Side-chain replacements in a minibinder against sigma-70

The target was the RNA polymerase sigma-70 factor from a Calditrichota bacterium, possibly a single domain of it.

Target sequence: MSSSAEQEHSPRNDRQLVEAIREGDYEAFRELYFRYYQKLYNFIWYRTRADELTKDLIQELFVRVWHRHETLDPDRSIKAYLYRIANNLLINHLQKESVINAYRADQLHKPAHTLPEDDRFEVKDRIQEAINDLPEKQRLVFILHRFQDFTYAEIAEALNISIKTVEKRMSQALAYLRERLAPFR

Starting binder sequence: EAVKLKNLSPRERDRLKIFKMMFKHHFSDGGGGDTEEDDRRKKRRIIKFLLYFVRDFPDFKDVVRAVIKKSPDLSAQDLLSEFLSLFRSIA

Predicted complex (target, then binder):
């Protein structure tokens, strides 16, 4: 039995990491970086669908965190803070892209949107497809709560929306998934 | 290329380790498309990273600026090679 795998929990919790990072501790920052890098990559990538852009935004995120490490607040969710930075960087990029695209509309046709592809196991594939088919705002709340263990308060902070909006989007996501997955019960 | 590395404080050594760790991870040869747009984005990422580095390590300012000045004539891969060589000489 793999009891040793269960003992591979993070050696320091997020609060302990933030306290050490405030003092400039390299190992604490490295631990936080690798704890959240892939999760942040996936969060941004599903909204950009572009590897190099996603890497650009993540690079800026962690450089900002490091440059301001002395001001990190150990009493606040560092997870929600990292995702708020990621979300803000993404929104700022999308706003710039929207202005550029409007300016360029005279000269180019808009490309068709390409849907993501995820097919593995039958049941997993169907659930993943249903999640991918959620409207983006609802999917975002659902993924953060269901797969990233965000509380509604943390989601509200990360996305800069009210808790009431989080509740509504979560309710909408669950209703959609229930309907979409009902034939496969 | 005599970059001054003497007598870094523990805090300065940790900062240098952080930049080297991020540089290695962000710019490992990890794929993505090789379009001209991807190349420009990668070059921008490299240059942004170096400007952040110089803010913490201003003694490297002239060396970094010299490499950035060449960057319009270099591919992202060539620019990366220049800076990998620079970071090796620091350690």
């Amino acid at each position: 039995m793999s009891s040793s795998a269960e003992q591979e929990h993070s050696p320091r919790n997020d609060r302990q990491l933030v306290e050490a990072i405030r003092e400039g501790d390299y190992e604490a920052f490295r631990e936080l970086y690798f704890r959240y890098y892939q999760k942040l990559y996936n969060f941004i990538w599903y909204r950009t669908r572009a590897d190099e852009l996603t890497k650009d935004l993540i690079q800026e995120l962690f450089v900002r965190v490091w440059h301001r490490h002395e001001t990190l607040d150990p009493d606040r969710s560092i997870k929600a803070y990292l995702y708020r930075i990621a979300n803000n960087l993404l929104i700022n990029h999308l706003q710039k892209e929207s202005v550029i695209n409007a300016y360029r509309a005279d000269q180019l046709h808009k490309p068709a949107h390409t849907l993501p592809e995820d097919d593995r196991f039958e049941v997993k594939d169907r659930i993943q497809e249903a999640i991918n088919d959620l409207p983006e705002k609802q999917r975002l709340v659902f993924i953060l709560h269901r797969f990233q263990d965000f509380t509604y308060a943390e989601i509200a902070e990360a996305l800069n929306i009210s808790i009431k909006t989080v509740e509504k989007r979560m309710s909408q996501a669950l209703a959609y998934l229930r309907e979409r997955l009902a034939p496969f019960r | 290329e005599a970059v001054k590395l003497k007598n870094l404080s523990p805090r300065e050594r940790d900062r240098l380790k952080i930049f080297k760790m991020m540089f290695k991870h962000h710019f490992s040869d990890g794929g993505g498309g090789d379009t001209e747009e991807d190349d420009r984005r990668k070059k921008r990422r490299i240059i942004k990273f170096l400007l952040y580095f110089v803010r913490d390590f201003p003694d490297f300012k002239d060396v970094v600026r010299a490499v950035i000045k060449k960057s319009p004539d270099l591919s992202a891969q060539d620019l990366l090679s220049e800076f990998l060589s620079l970071f090796r000489s620091i350690a």

All structures and binding effects here were predicted by a model, and experiments might show something different.

Round 1 applied p.Gly32Tyr + p.Phe49Val to the starting binder, which served as the first template, meaning the best design so far. Gly32, in a loop, had no steady target contact, while Phe49 on helix 2 lay against target Gln59. Predicted affinity decreased sharply. Tyr32 found no partner, Val49 only grazed Gln59, and binder Arg45 lost its salt bridge to target Glu52. Valine may have been too short to replace the ring, although the loop change could also have contributed.

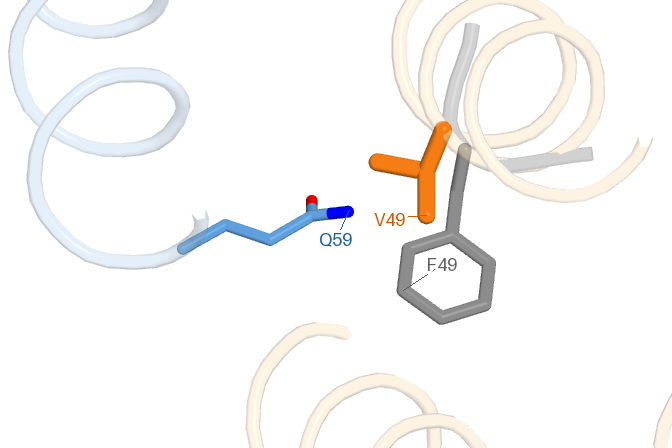
p.Phe49Val near target Gln59, with the old binder overlaid on the new pose, the old side chain gray, the new one orange and target residues blue. Here and below, any dashes link polar atoms that lie close in one sampled model; a bond that most other predictions lack is treated as absent in the text.

Round 2 tested p.Arg45His on helix 2. Besides pairing with target Glu52, the arginine touched Lys55 and Asp56 and made a backbone hydrogen bond with Gln59. The replacement was predicted to impair binding. His45 retained only the contact with target Asp56, and binder His26 lost its hydrogen bond to target Tyr33. Shorter and mostly uncharged, histidine probably suited this acidic patch less well.

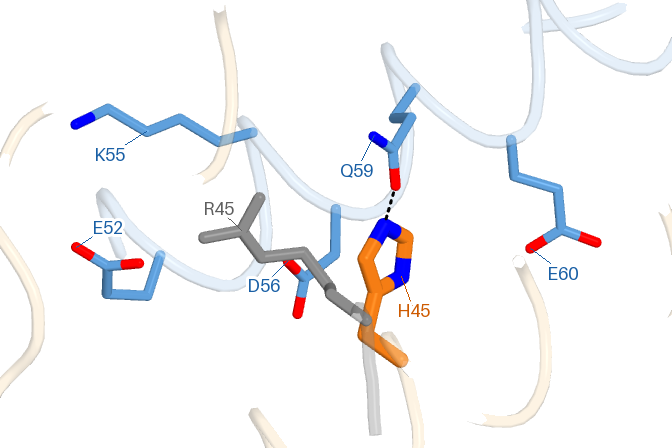
p.Arg45His with target Glu52, Lys55, Asp56, Gln59 and Glu60.

In round 3, p.Arg15Ser replaced a helix 1 residue that rested on target Trp66. The change was predicted to be neutral. Ser15 still touched the tryptophan and added a hydrogen bond to it, suggesting that a long, positive side chain was unnecessary here.

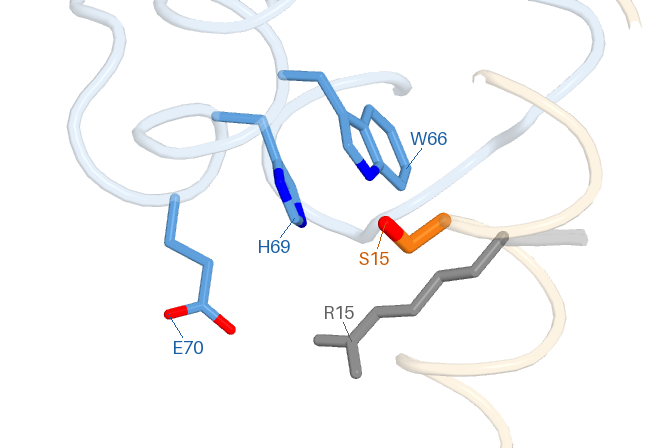
p.Arg15Ser with target Trp66, His69 and Glu70.

Round 4 combined p.Arg41Glu + p.Phe49Ser, at positions that contacted target Glu52 and Gln59, respectively. The pair was expected to reduce affinity. Ser49 hydrogen-bonded to Gln59, but Glu41 brought a negative charge close to Glu52, and binder Arg45 again lost its salt bridge. Charge repulsion and removal of the aromatic ring were both plausible causes.

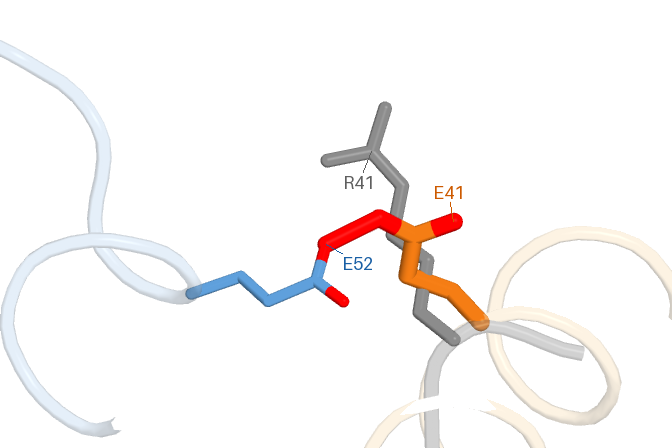
p.Arg41Glu near target Glu52, with the old binder overlaid on the new pose.

Round 5 introduced p.Met22Gln + p.Arg55Lys. Met22 on helix 1 sat against target Tyr33, Phe62 and Val63, whereas Arg55 on helix 2 only brushed target His67. The combination was predicted to be strongly deleterious, and the model could not place the binder with confidence. A polar amide among hydrophobic residues seemed a likelier cause than the conservative lysine, though neither was tested alone.

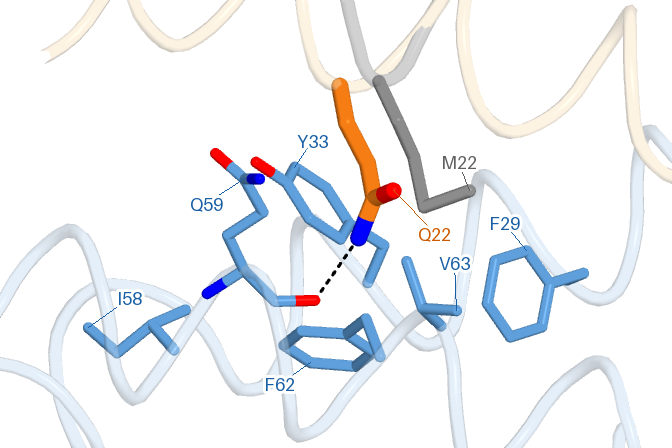
p.Met22Gln with target Phe29, Tyr33, Ile58, Gln59, Phe62 and Val63.

Round 6 made p.Asp38Ala on helix 2, where the aspartate had marginal contact with target Glu52. Predicted affinity was essentially unchanged. Ala38 had no steady partner, so this position probably lay too far out for its charge to matter much.

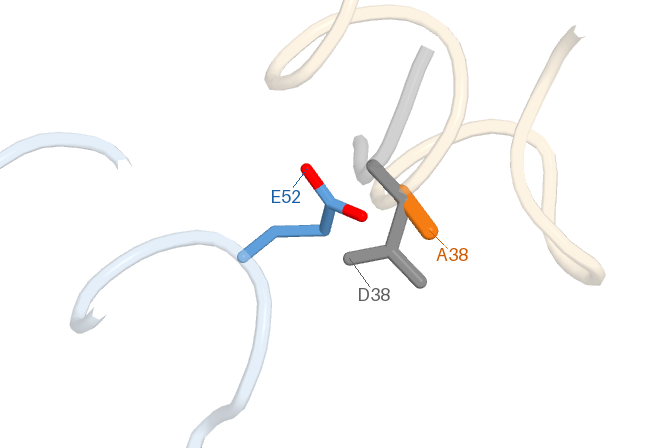
p.Asp38Ala near target Glu52.

Round 7 returned to the arginine resting on target Trp66, with p.Arg15Leu. This was predicted to have little effect on binding. Leu15 kept the contact, and the similar results for arginine, serine and leucine pointed to a tolerant position.

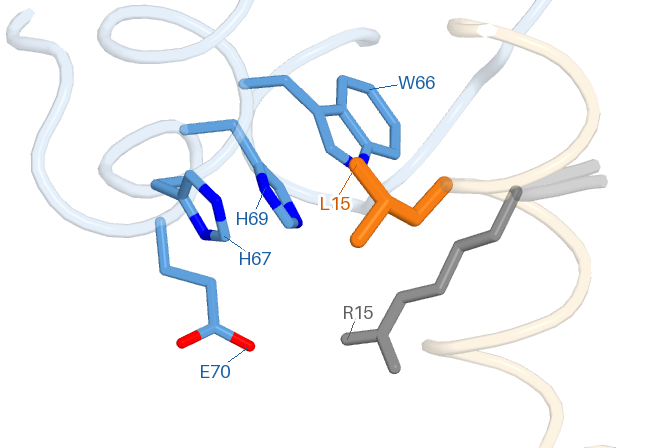
p.Arg15Leu with target Trp66, His67, His69 and Glu70.

In round 8, p.Arg11Asp + p.Ile18Arg altered helix 1. Arg11 formed a salt bridge with target Glu70, and Ile18 nestled among target Tyr26, Phe29 and Trp66. Predicted affinity fell steeply, and no reliable binding arrangement emerged. Aspartate could have been repelled by Glu70, and arginine would have pushed a bulky, charged group into an aromatic cluster. Either might have been enough.

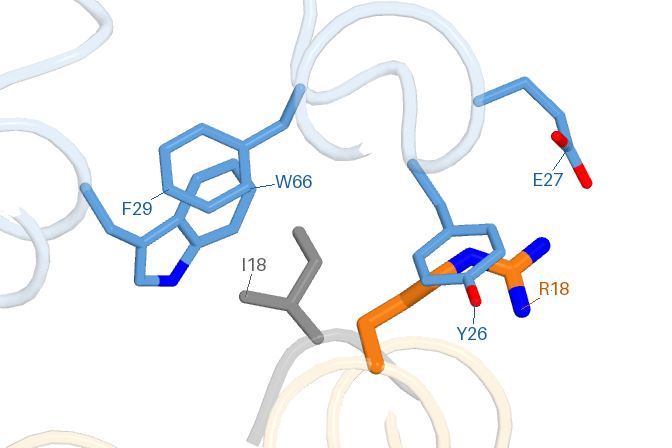
p.Ile18Arg with target Tyr26, Glu27, Phe29 and Trp66, the variant overlaid on the earlier design's pose.

Round 9 tried p.Ile18Pro alone, at the same position among the target's aromatic rings. It was predicted to be neutral. Pro18 still reached Tyr26, Phe29 and Trp66. Proline often disrupts helices, but here its compact, nonpolar ring apparently substituted adequately for isoleucine.

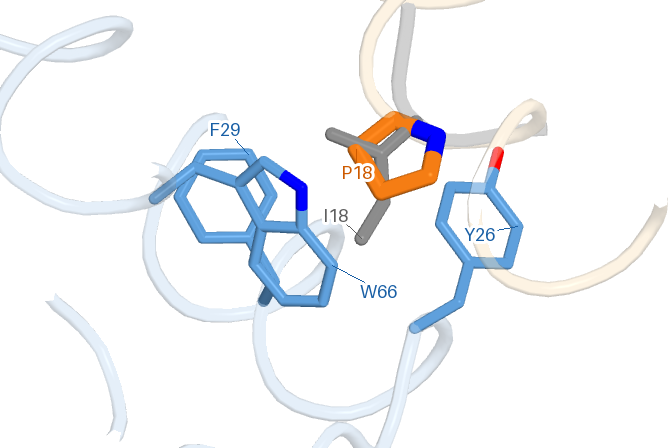
p.Ile18Pro with target Tyr26, Phe29 and Trp66.

Round 10 used p.Arg55Asp to reverse the charge of the residue that brushed target His67. Predicted affinity stayed about the same. Binder Asp55 made no lasting contact, and binder Met22 slipped away from target Val63. This tolerance supported the suspicion that the glutamine had caused the predicted loss in round 5.

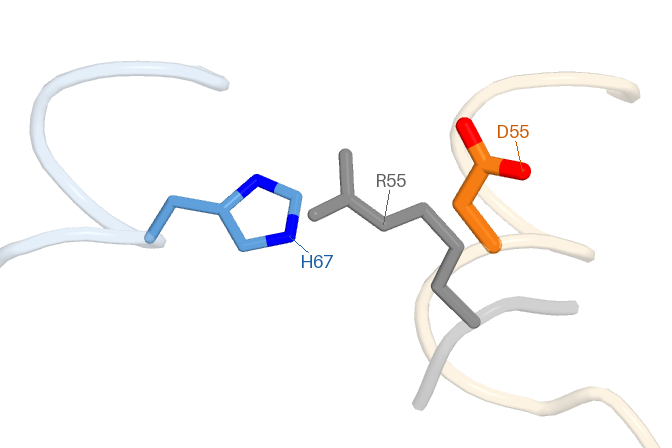
p.Arg55Asp near target His67.

Round 11 brought together p.Asp14Ile + p.Met21Leu + p.His25Tyr on helix 1. Asp14 touched target Tyr26, and Met21 lay across target Phe29, Arg30, Tyr33 and Phe34. His25 hydrogen-bonded to target Tyr33 and also contacted Phe34 and Tyr37. The set was predicted to impair binding severely, leaving the binder's placement uncertain. Branched leucine or the larger tyrosine may have fitted poorly, but no single replacement could be blamed.

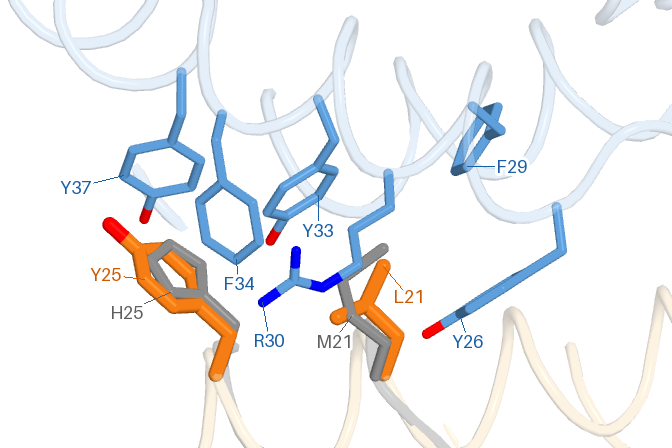
p.Met21Leu + p.His25Tyr with target Tyr26, Phe29, Arg30, Tyr33, Phe34 and Tyr37.

Round 12 tested p.His26Arg on helix 1. The histidine hydrogen-bonded to target Tyr33 and lay against Tyr37, Ile58 and Gln59. Predicted affinity increased, and this design became the template. Arg26 formed salt bridges with target Glu52 and Asp56, hydrogen-bonded to the Glu52 backbone, and touched target Lys55 and Gln59. Its reach and positive charge probably suited the acidic patch well enough to outweigh the lost aromatic contacts. Nearby, binder Arg41 left target Glu52 while binder Arg45 settled against it.

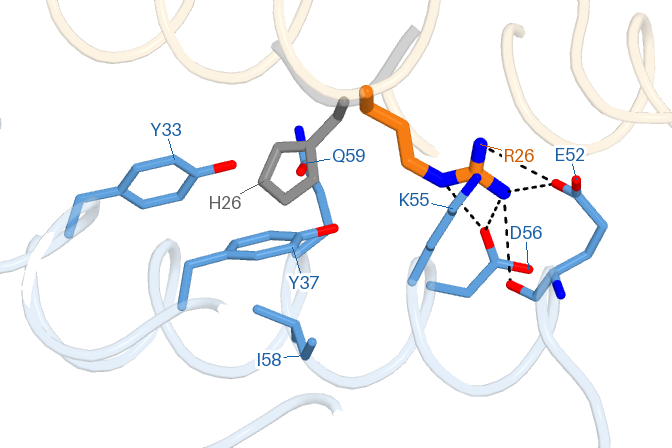
p.His26Arg with target Tyr33, Tyr37, Glu52, Lys55, Asp56, Ile58 and Gln59.

Round 13 added p.Ile18Val + p.Met21Gln + p.Arg55Gly to the new template. There, Ile18 contacted target Tyr26, Phe29 and Trp66, Met21 spanned target Tyr26, Phe29, Arg30, Tyr33 and Phe34, and Arg55 hydrogen-bonded to target His67. Together the replacements were expected to reduce affinity, so they were dropped. Val18 no longer reached Trp66, Gln21 only skimmed Arg30 and Phe34, and Gly55 had no steady contact. Thinner nonpolar coverage of the aromatic surface was a likely reason, though the effects were not separated.

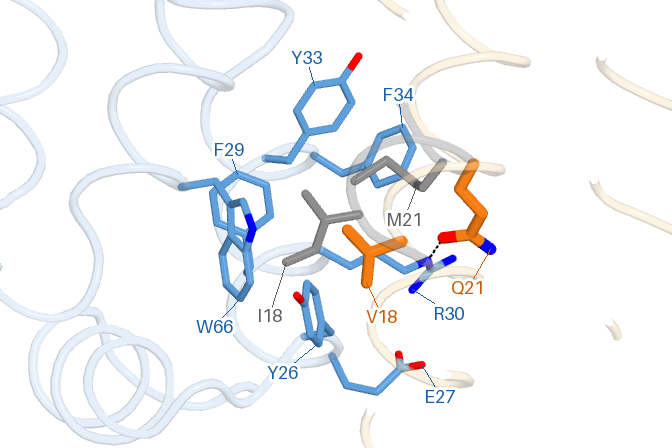
p.Ile18Val + p.Met21Gln with target Tyr26, Glu27, Phe29, Arg30, Tyr33, Phe34 and Trp66.

Round 14 applied p.Arg15Thr + p.Met21Phe + p.Asp56Val. Arg15 rested on target Trp66, Met21 covered the same largely aromatic surface, and binder Asp56 on helix 2 touched and hydrogen-bonded to target His67. The combination was predicted to improve binding, and all three replacements entered the template. Thr15 touched and hydrogen-bonded to Trp66, Phe21 kept all of methionine's partners, and Val56 lay against target Val63 and His67. Binder Met22 also gained contact with target Phe29 and Gln59. Since position 15 had been tolerant, better nonpolar packing at 21 or 56 was a plausible explanation, but none was isolated.

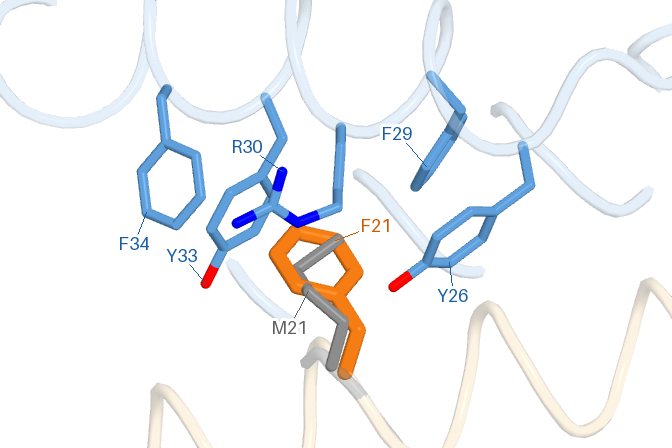
p.Met21Phe with target Tyr26, Phe29, Arg30, Tyr33 and Phe34.

Round 15 made p.Asp14Asn + p.Met22Leu. In this template, Asp14 touched target Trp66, and Met22 contacted target Phe29, Tyr33, Gln59, Phe62 and Val63. The pair was predicted to be beneficial and was kept. Both new residues had the same partners as before, so the contacts did not explain the gain. Leucine may have fitted more snugly, or removing a charge beside the tryptophan may have helped.

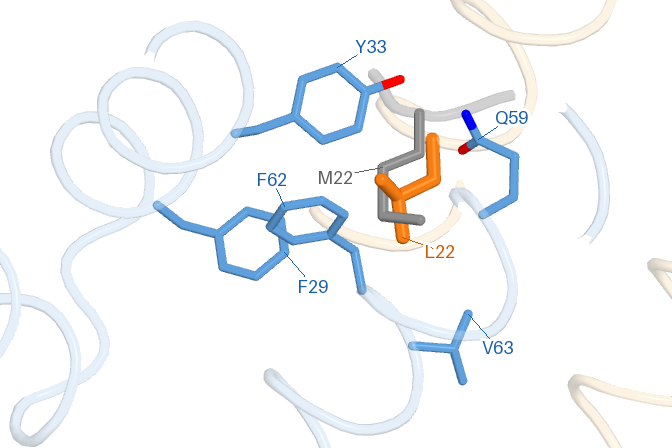
p.Met22Leu with target Phe29, Tyr33, Gln59, Phe62 and Val63.

This last design was the best overall, with a confidently modelled interface and far higher predicted affinity than the start. It carried p.Asp14Asn + p.Arg15Thr + p.Met21Phe + p.Met22Leu + p.His26Arg + p.Asp56Val.

Final binder sequence: EAVKLKNLSPRERNTLKIFKFLFKHRFSDGGGGDTEEDDRRKKRRIIKFLLYFVRVFPDFKDVVRAVIKKSPDLSAQDLLSEFLSLFRSIA

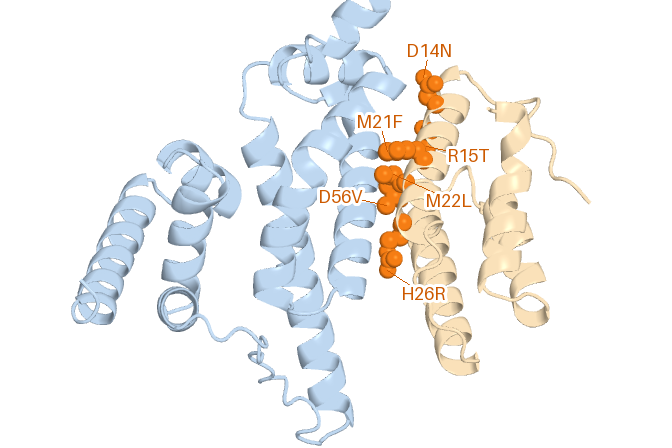
The whole final complex, with the target pale blue, the binder pale orange and side chains that differ from the start as orange spheres.

Overall, the predictions favored nonpolar side chains at binder positions 18, 21 and 22, covering the target's aromatic surface of Tyr26, Phe29, Tyr33, Phe34, Phe62 and Trp66. The best design used isoleucine, phenylalanine and leucine there, with His25 bonded to target Tyr33. Binder Phe49, Tyr52, Val56 and Phe57 gathered around target Val63. Long, positive side chains were favored facing the target's acids: binder Arg26 and Arg45 at target Glu52 and Asp56, and probably Arg11 at target Glu70. Binder positions 15, 38 and 55 tolerated single replacements in the starting design. The predictions argued against shortening Arg45 and, less directly because these changes came in combinations, against polar or charged residues at binder positions 18, 21 and 22, small residues at 49, and acids facing target Glu52 or Glu70.